Editing a nanobody against a threonyl-tRNA synthetase editing domain

The target is a threonyl-tRNA synthetase editing domain-containing protein from Gammaproteobacteria, possibly just one domain of it: MKLLVFHAKSFRFEPEKRSSELGPEAPPPGSSEITDALVAFVHCEPRDANRRDAVIKQAVKYFEWLSRKRELSKFLLHSFAHLDEERAPPEVALDLLGTLAEQLRGKGFEVLETPFGWSLSWTLATPGHPHAKTFKVL

The starting binder is a nanobody of 117 residues: QVQLVESGGGLVQAGGSLRLSCAASGITFSDYYMAWYRQDPGKQRALVARIYFAGFKTYDDSVKGRFTISRDNAKNTVHLQMNSLKPEDTAVYYCNAVYPYTGLDYWGQGTQVTVSS

Structure prediction before any mutation:
């Protein structure tokens, strides 16, 4: 699992095209925006299917650490299968994203998910400091 | 005014079956991920099964092959068919609805399932 995480001053998105049968048939209404949040671009890898519980546990620990370091308690999780040539099957990615969101919510975090199986337009505003982004391979 | 109302719990012998139902009101039901959780005494709620929009289903390993989650968007209901029940399945079972785009969630009051040996 590869995690590209931004400190977002703002992240806005709009669903444009259904890209998977696992996605909802209709997009959620309107555009959505989150502010002052950790926005995670999550690339699920083929190997994650064989270590599901372990990789989710590692991801939760990493996000808890980021939350403390950045003093941010809101997350947005976005499935983003463009950080490598190989990617998990869509069902595996949906399960990992949904489970990760559930476990972070169980830790008391506010967690939003982008619509899985939809191509989005999006805009991201980050502060100009060196810690505004991190990359982690789990 | 959102309500999730569970039904179908009770006492059953090991190897038996139960069907849990959850009726939702006050939400646009088709926009929500639906799930069943269970809670043992003194423990946190644990995911049993989840059903996503397109009918994709996920299960905890301990119930896979025995339990089946389903949803009826026309009736605003989610079900858990529990087969080959074991004493370790004894718990309070909760219906859960999550709007993933905001993280807003709702919980039912729970229904007791007791499996005797």
């Amino acid at each position: 699992m590869k995690l590209l995480v931004f400190h977002a001053k703002s992240f806005r998105f709009e669903p444009e095209k259904r890209s998977s049968e696992l996605g909802p048939e209709a997009p959620p209404p309107g555009s959505s925006e989150i502010t002052d949040a950790l926005v995670a671009f999550v690339h699920c890898e083929p190997r994650d299917a064989n270590r599901r519980d372990a990789v989710i546990k590692q991801a939760v620990k990493y996000f808890e650490w980021l939350s403390r370091k950045r003093e941010l308690s809101k997350f947005l999780l976005h499935s983003f299968a463009h950080l490598d040539e190989e990617r998990a099957p869509p069902e595996v990615a949906l399960d990992l994203l949904g489970t990760l969101a559930e476990q972070l919510r169980g830790k008391g975090f506010e967690v939003l998910e982008t619509p899985f199986g939809w191509s989005l337009s999006w805009t991201l505003a980050t502060p100009g400091h060196p810690h505004a982004k991190t990359f982690k391979v789990l | 005014q959102v309500q999730l109302v569970e039904s179908g719990g009770g006492l059953v012998q090991a190897g038996g079956s139960l069907r849990l139902s959850c009726a939702a009101s006050g939400i646009t039901f088709s926009d929500y991920y639906m799930a069943w959780y269970r809670q043992d005494p003194g423990k946190q709620r644990a995911l049993v099964a989840r059903i996503y929009f397109a009918g994709f289903k996920t299960y905890d390993d301990s119930v896979k092959g025995r339990f089946t989650i389903s949803r009826d968007n026309a009736k605003n209901t989610v079900h858990l068919q529990m087969n080959s029940l074991k004493p370790e399945d004894t718990a309070v079972y909760y219906c859960n609805a999550v709007y993933p785009y905001t993280g807003l969630d709702y919980w039912g009051q729970g229904t007791q399932v007791t499996v005797s040996s």

The site combines a helical face (target E91, L94, D95 and E102), a strand running into a loop (target V111 to F116) and a proline-rich loop (target E21 to P29). At the start, the binder's CDR2 loop meets the helix and target L22 and P24, while its framework residue Y37 hydrogen-bonds to target E102. In CDR3, binder P100 pairs backbone to backbone with target E113.

Every structure and binding outcome here comes from prediction, and none from measurement. Residues are numbered sequentially along each chain, not by an antibody scheme. All edits are in the binder, and each variant is compared with its parent, the best design so far.

Is R50→Q + Y101→L a gain or a loss for binding? Seemingly a large loss, by the prediction. In the parent, CDR2's R50 grazes target G98, T99 and E102, and CDR3's Y101 rests against target P28, T114 and P115. The variant cannot be placed reliably on the target. Aromatic rings often stack well on prolines, so losing the ring may matter, but the effects of the two edits cannot be separated.

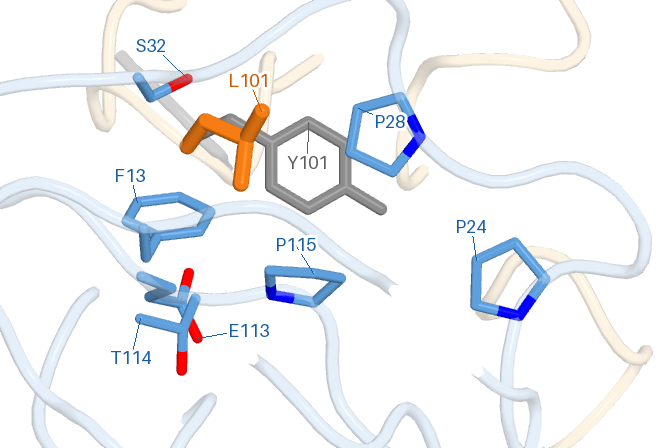
Y101→L is overlaid on the parent's pose near target P28, T114 and P115, with the old side chain gray, the new one orange and the target's residues blue. Only one of the repeated predictions is pictured each time, with dashes for its possible hydrogen bonds; the description keeps to bonds found in a majority of the models.

Where does F56→K + T102→R stand relative to the parent? Far behind in predicted binding. F56 in CDR2 lies against target L22, E91 and L94, whereas lysine keeps only E91. In CDR3, threonine brushes target V111 and L112, and arginine merely brushes target S32 and L112. Giving up hydrophobic contact with the leucines is a plausible cost, though either edit could be responsible.

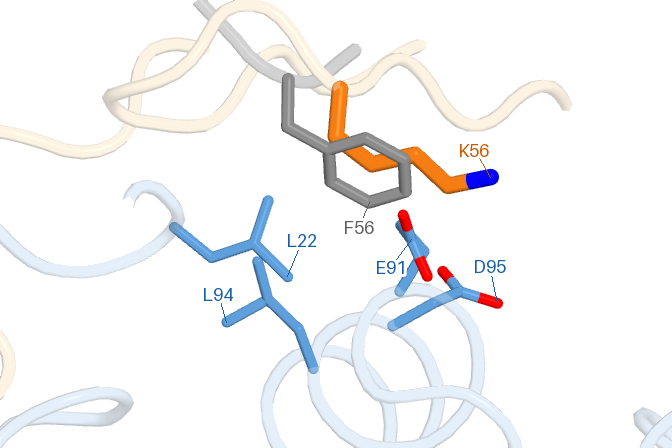
F56→K is shown with target L22, E91, L94 and D95.

Is Y33→S bad news for binding? Yes, predicted binding suffers badly. Y33 in CDR1 makes only glancing contact with target L94 and E113, yet with serine there is no dependable model of the complex. Such light contacts do not explain the loss. The ring may fill space or support neighbouring binder loops.

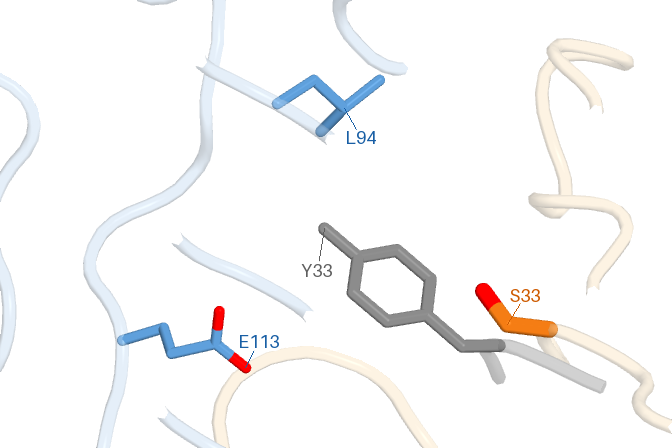
Y33→S is shown beside target L94 and E113.

Would you call Y101→W a gain or a loss? The prediction points to a loss. Tryptophan keeps tyrosine's contacts with target P28, T114 and P115, reaches target P24, and forms a backbone hydrogen bond with target E113. These changes do not account for the decline, and they show that added contact need not improve a design.

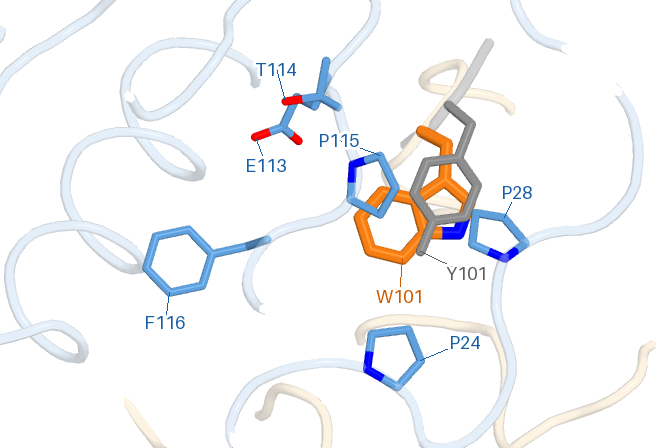
Y101→W appears among target P24, P28, E113, T114 and P115.

Where would you place Y33→F + Y52→M against the parent? Far behind, as modelled. F33 still skims target L94 but no longer E113, and M52 in CDR2 leans on target L94 as tyrosine did. Elsewhere, binder P100 loses its packing and backbone bond with target E113, and binder Y37 stops packing against target E102. Binder Y101 takes over the E113 bond, and binder T102 settles against target L112. This suggests an unfavorable slip of CDR3 along the strand, which this variant alone cannot assign to either edit.

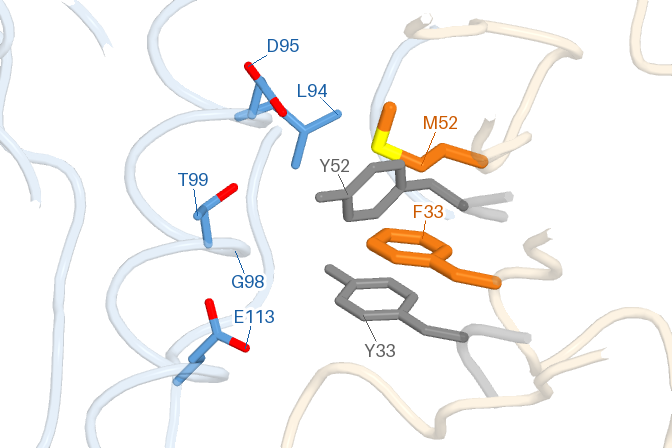
Y33→F + Y52→M is shown with target L94, D95, G98, T99 and E113.

Does F53→W + Y101→G spell trouble for binding? Yes, computed binding falls steeply. The parent sets CDR2's F53 against target P24 and Y101 against target P28, T114 and P115, while the variant has no trustworthy placement. Glycine removes a side chain and loosens the backbone, and tryptophan adds bulk. Either could upset the fit against these prolines.

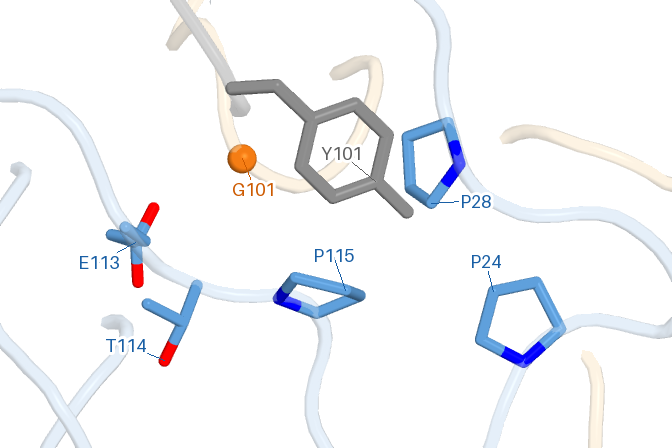
Y101→G is shown near target P24, P28, T114 and P115.

Does binding gain or lose from Y101→E? It is predicted to lose heavily. The ring lying on target P28, T114 and P115 is gone, and the binder's position becomes uncertain. A carboxylate probably suits this largely nonpolar patch poorly, especially with target E113 nearby. Since tryptophan costs less, the position seems to prefer an aromatic ring, ideally of tyrosine's size.

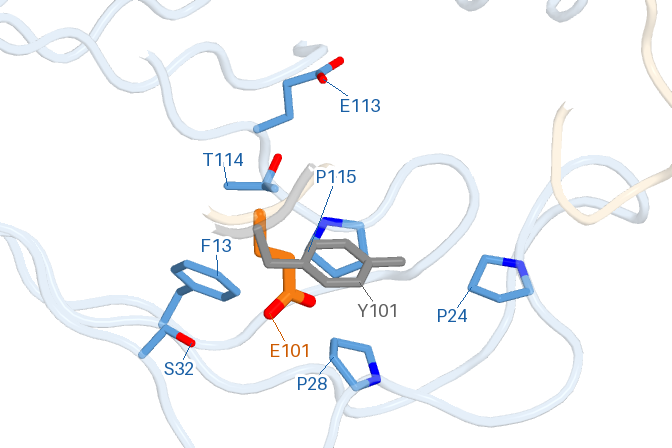
Y101→E is overlaid on the parent's pose near target P28, E113, T114 and P115.

How does T102→I + G103→V compare with the parent? It trails far behind in the prediction. Binder T102 lightly touches target V111 and L112, and binder G103 does the same with target R105 and V111. No reliable complex emerges after the edits. CDR3 may need glycine's small size or backbone freedom, although the isoleucine could also contribute.

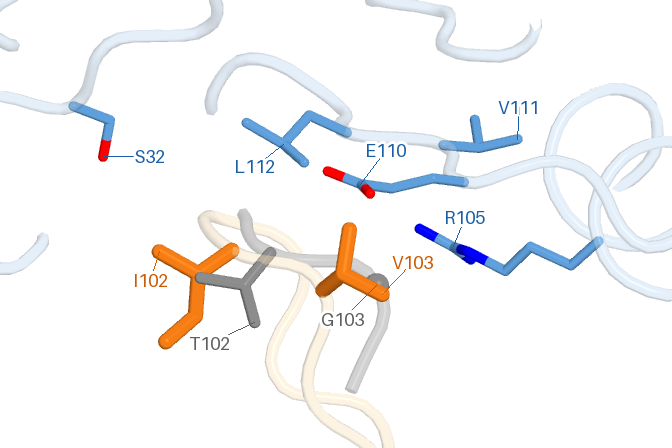
T102→I + G103→V appears beside target R105, E110, V111 and L112.

Plainly put, is T58→A bad news? Yes, predicted binding suffers. T58 in CDR2 sits against target D95, which the shorter alanine hardly reaches. Threonine's extra atoms appear to supply useful packing on the helix.

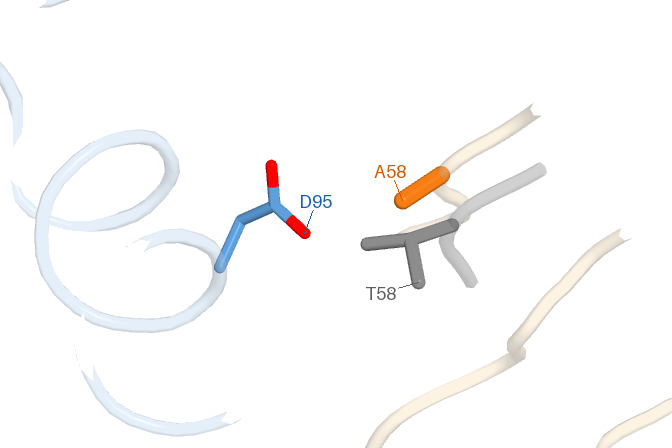
T58→A is shown next to target D95.

Is F56→R a gain or a loss, in your view? A large loss, as computed. Phenylalanine covers target L22, E91 and L94, and the arginine variant finds no convincing pose. Although target E91 and D95 offer negative charges nearby, both variants with a positive residue here fare badly. The likely need is a nonpolar side chain to meet the exposed leucine surface.

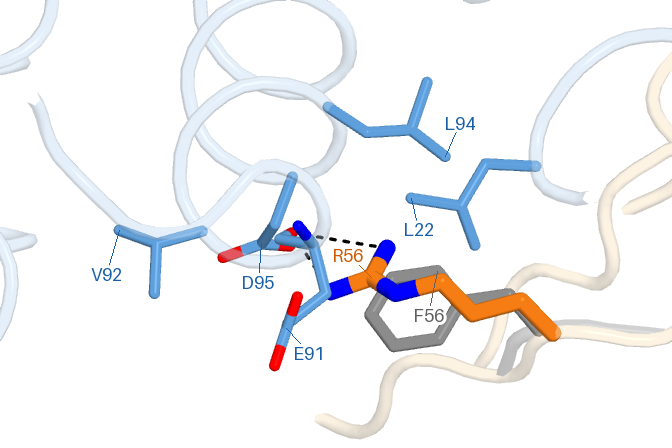
F56→R is shown among target L22, E91, L94 and D95.

Where does F53→Y + F56→L stand relative to the parent? Ahead in predicted binding, so both edits are carried forward. Y53 keeps the contact with target P24 and extends it to G23. L56 gives up target L22 but holds E91 and L94, and binder Y52 gains packing against target G98. Leucine preserves the nonpolar character of position 56 and may let CDR2 settle differently, but neither edit can take the credit alone.

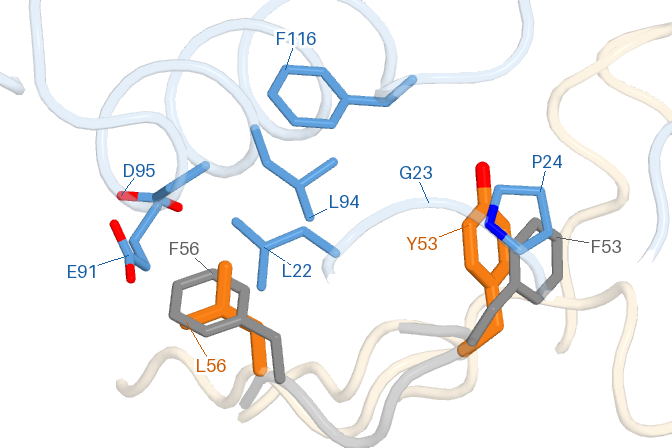
F53→Y + F56→L appears with target L22, G23, P24, E91 and L94.

Is Y52→L + G103→L bad news for binding? Yes, modelled binding drops sharply. In the new parent, Y52 lies on target L94 and G98, and G103 just reaches target R105 and V111. The variant's placement is too uncertain to read contacts from. A flat ring may suit the shallow surface at target G98 better than a branched chain, or leucine may crowd CDR3.

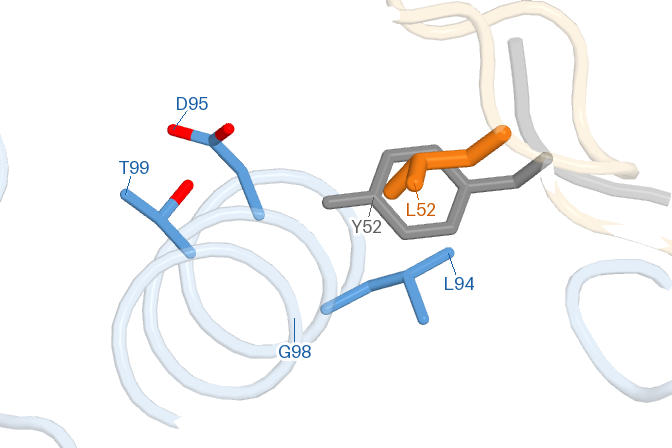
Y52→L is shown with target L94, D95, G98 and T99.

Would you expect a gain or a loss from Y33→N + Y53→W? The prediction is a large loss. The parent's Y33 grazes target L94 and E113, and its Y53 rests on target G23 and P24, but the variant yields no credible arrangement. Removing the ring at 33 echoes the serine result. Tryptophan at 53 again comes with another edit, so its own effect is unknown.

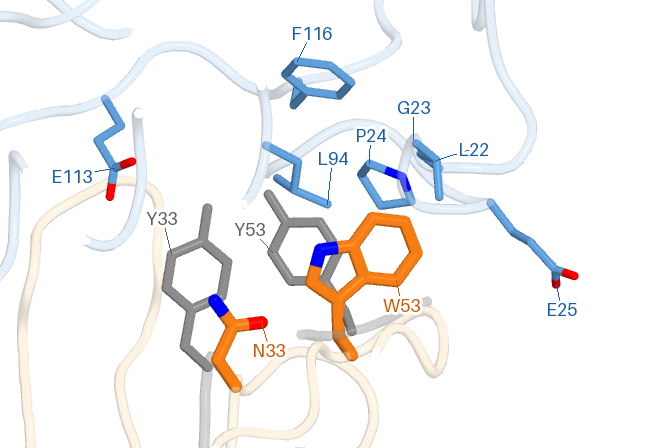
Y33→N + Y53→W is shown near target G23, P24, L94 and E113.

Where does Y33→F alone stand against the parent? About level in predicted binding, and the parent keeps its tyrosine. Phenylalanine makes the same light contacts with target L94 and E113. Binder Y52 trades packing on target G98 for a hydrogen bond to target D95, and binder D61 is no longer close to the like-charged target D53. The ring at 33 thus seems more important than its hydroxyl. This also casts suspicion on Y52→M in the earlier pair, though that variant has a different parent.

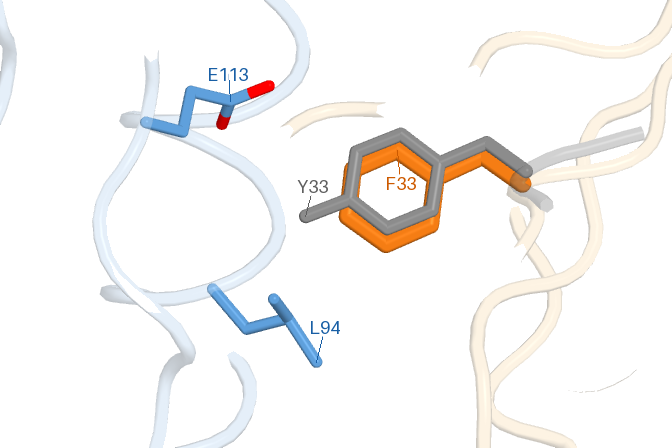
Y33→F appears beside target L94 and E113.

Is K57→A bad news for binding? No, it is good news: predicted binding rises, and this variant becomes the parent. Neither lysine nor alanine at this CDR2 position makes steady contact with the target, so contacts do not explain the gain. An indirect effect on the loop carrying binder L56 and T58 is possible.

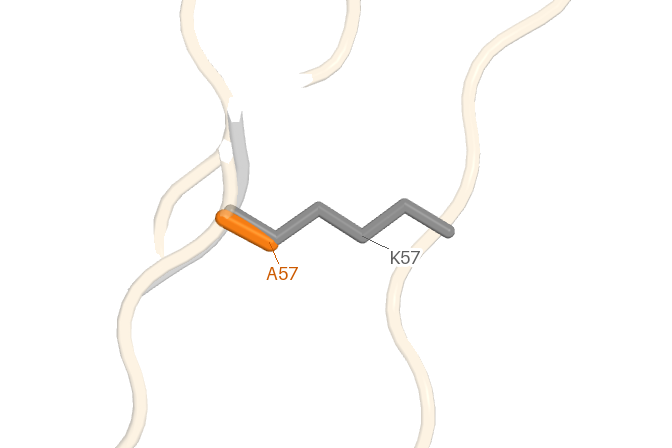
K57→A is shown with no target residue close enough to draw.

Does Y52→R bring a gain or a loss? Seemingly a large loss in computed binding. In this parent, tyrosine spreads over target L94, D95 and G98. Arginine keeps L94, forms a salt bridge with D95 and hydrogen-bonds to target T99, while binder Y33 loses the hydrogen bond and packing it has with target E113 in the parent. The new polar links apparently cannot make up for the ring's broad fit and the disturbance next door.

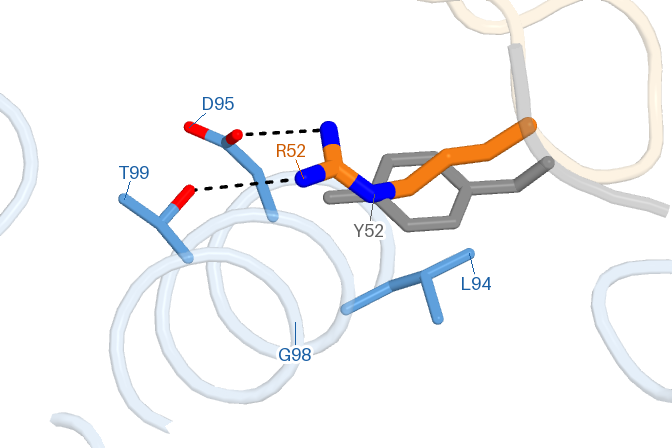
Y52→R is shown against target L94, D95, G98 and T99.

Where would you place D31→N relative to the parent? Ahead, by the prediction, and the edit is kept. Aspartate in CDR1 only brushes target A26, whereas asparagine hydrogen-bonds to that residue's backbone. An amide can donate a hydrogen bond where a carboxylate cannot, which may explain the gain. Shedding a negative charge near an acidic site could also help.

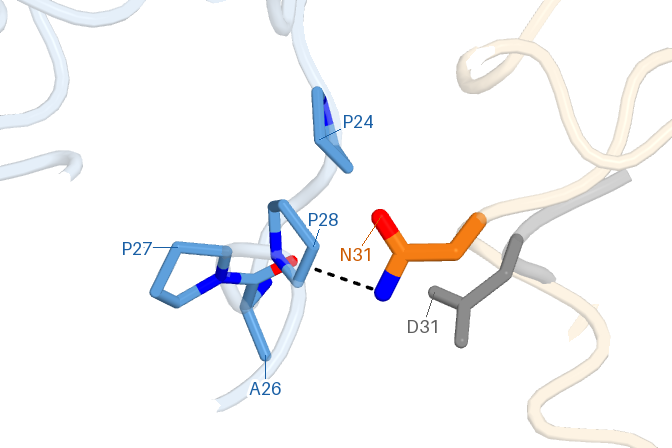
D31→N appears with target P24, A26, P27 and P28.

Does G103→M mean trouble for binding? Yes, predicted binding suffers greatly. Glycine's faint contacts with target R105 and V111 give way to methionine packing against target E110, and binder Y52 loses its hydrogen bond to target D95. Every variant with a larger residue at 103 fares badly, and this one isolates the change. Glycine probably allows a loop shape or close approach that bulky side chains hinder.

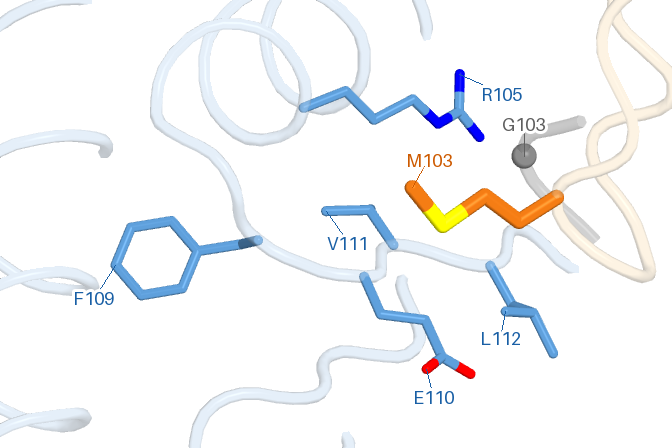
G103→M is shown among target R105, F109, E110, V111 and L112.

The best design overall carries D31→N + F53→Y + F56→L + K57→A. It is predicted to bind far better than the start, with a confidently modelled interface.

Its sequence is: QVQLVESGGGLVQAGGSLRLSCAASGITFSNYYMAWYRQDPGKQRALVARIYYAGLATYDDSVKGRFTISRDNAKNTVHLQMNSLKPEDTAVYYCNAVYPYTGLDYWGQGTQVTVSS

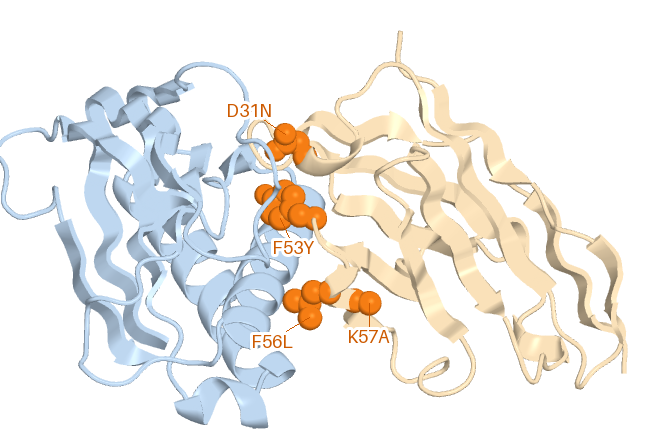
The whole final complex is shown with the target pale blue, the binder pale orange and the side chains that differ from the start as orange spheres.

On the target's helix, the predictions favor close packing by uncharged CDR2 side chains: tyrosine at binder 52 across target L94, D95 and G98, a nonpolar residue such as leucine at binder 56 against target E91 and L94, and threonine at binder 58 against target D95. At the target's prolines they favor aromatic rings, with binder Y53 on target G23 and P24, and binder Y101 on target P28, T114 and P115. The support for binder Y53 and L56 comes only as a pair.

They also favor tyrosine or phenylalanine at binder 33, asparagine at 31 to reach the backbone of target A26, glycine at 103, and alanine over lysine at 57. The final model includes hydrogen bonds from binder Y37 to target E102, binder R50 to target T99, and the backbone of binder P100 to target R105 and E113, though no variant tests those positions alone.

The changes to avoid, on these predictions, are positive charge at binder 52 or 56, loss of the ring at 33, 52 or 101, a larger ring at 101, trimming 58 to alanine, and bulk at 103. Acidic as this site is, it appears to reward well-fitted rings and neutral hydrogen bonds more than added positive charge.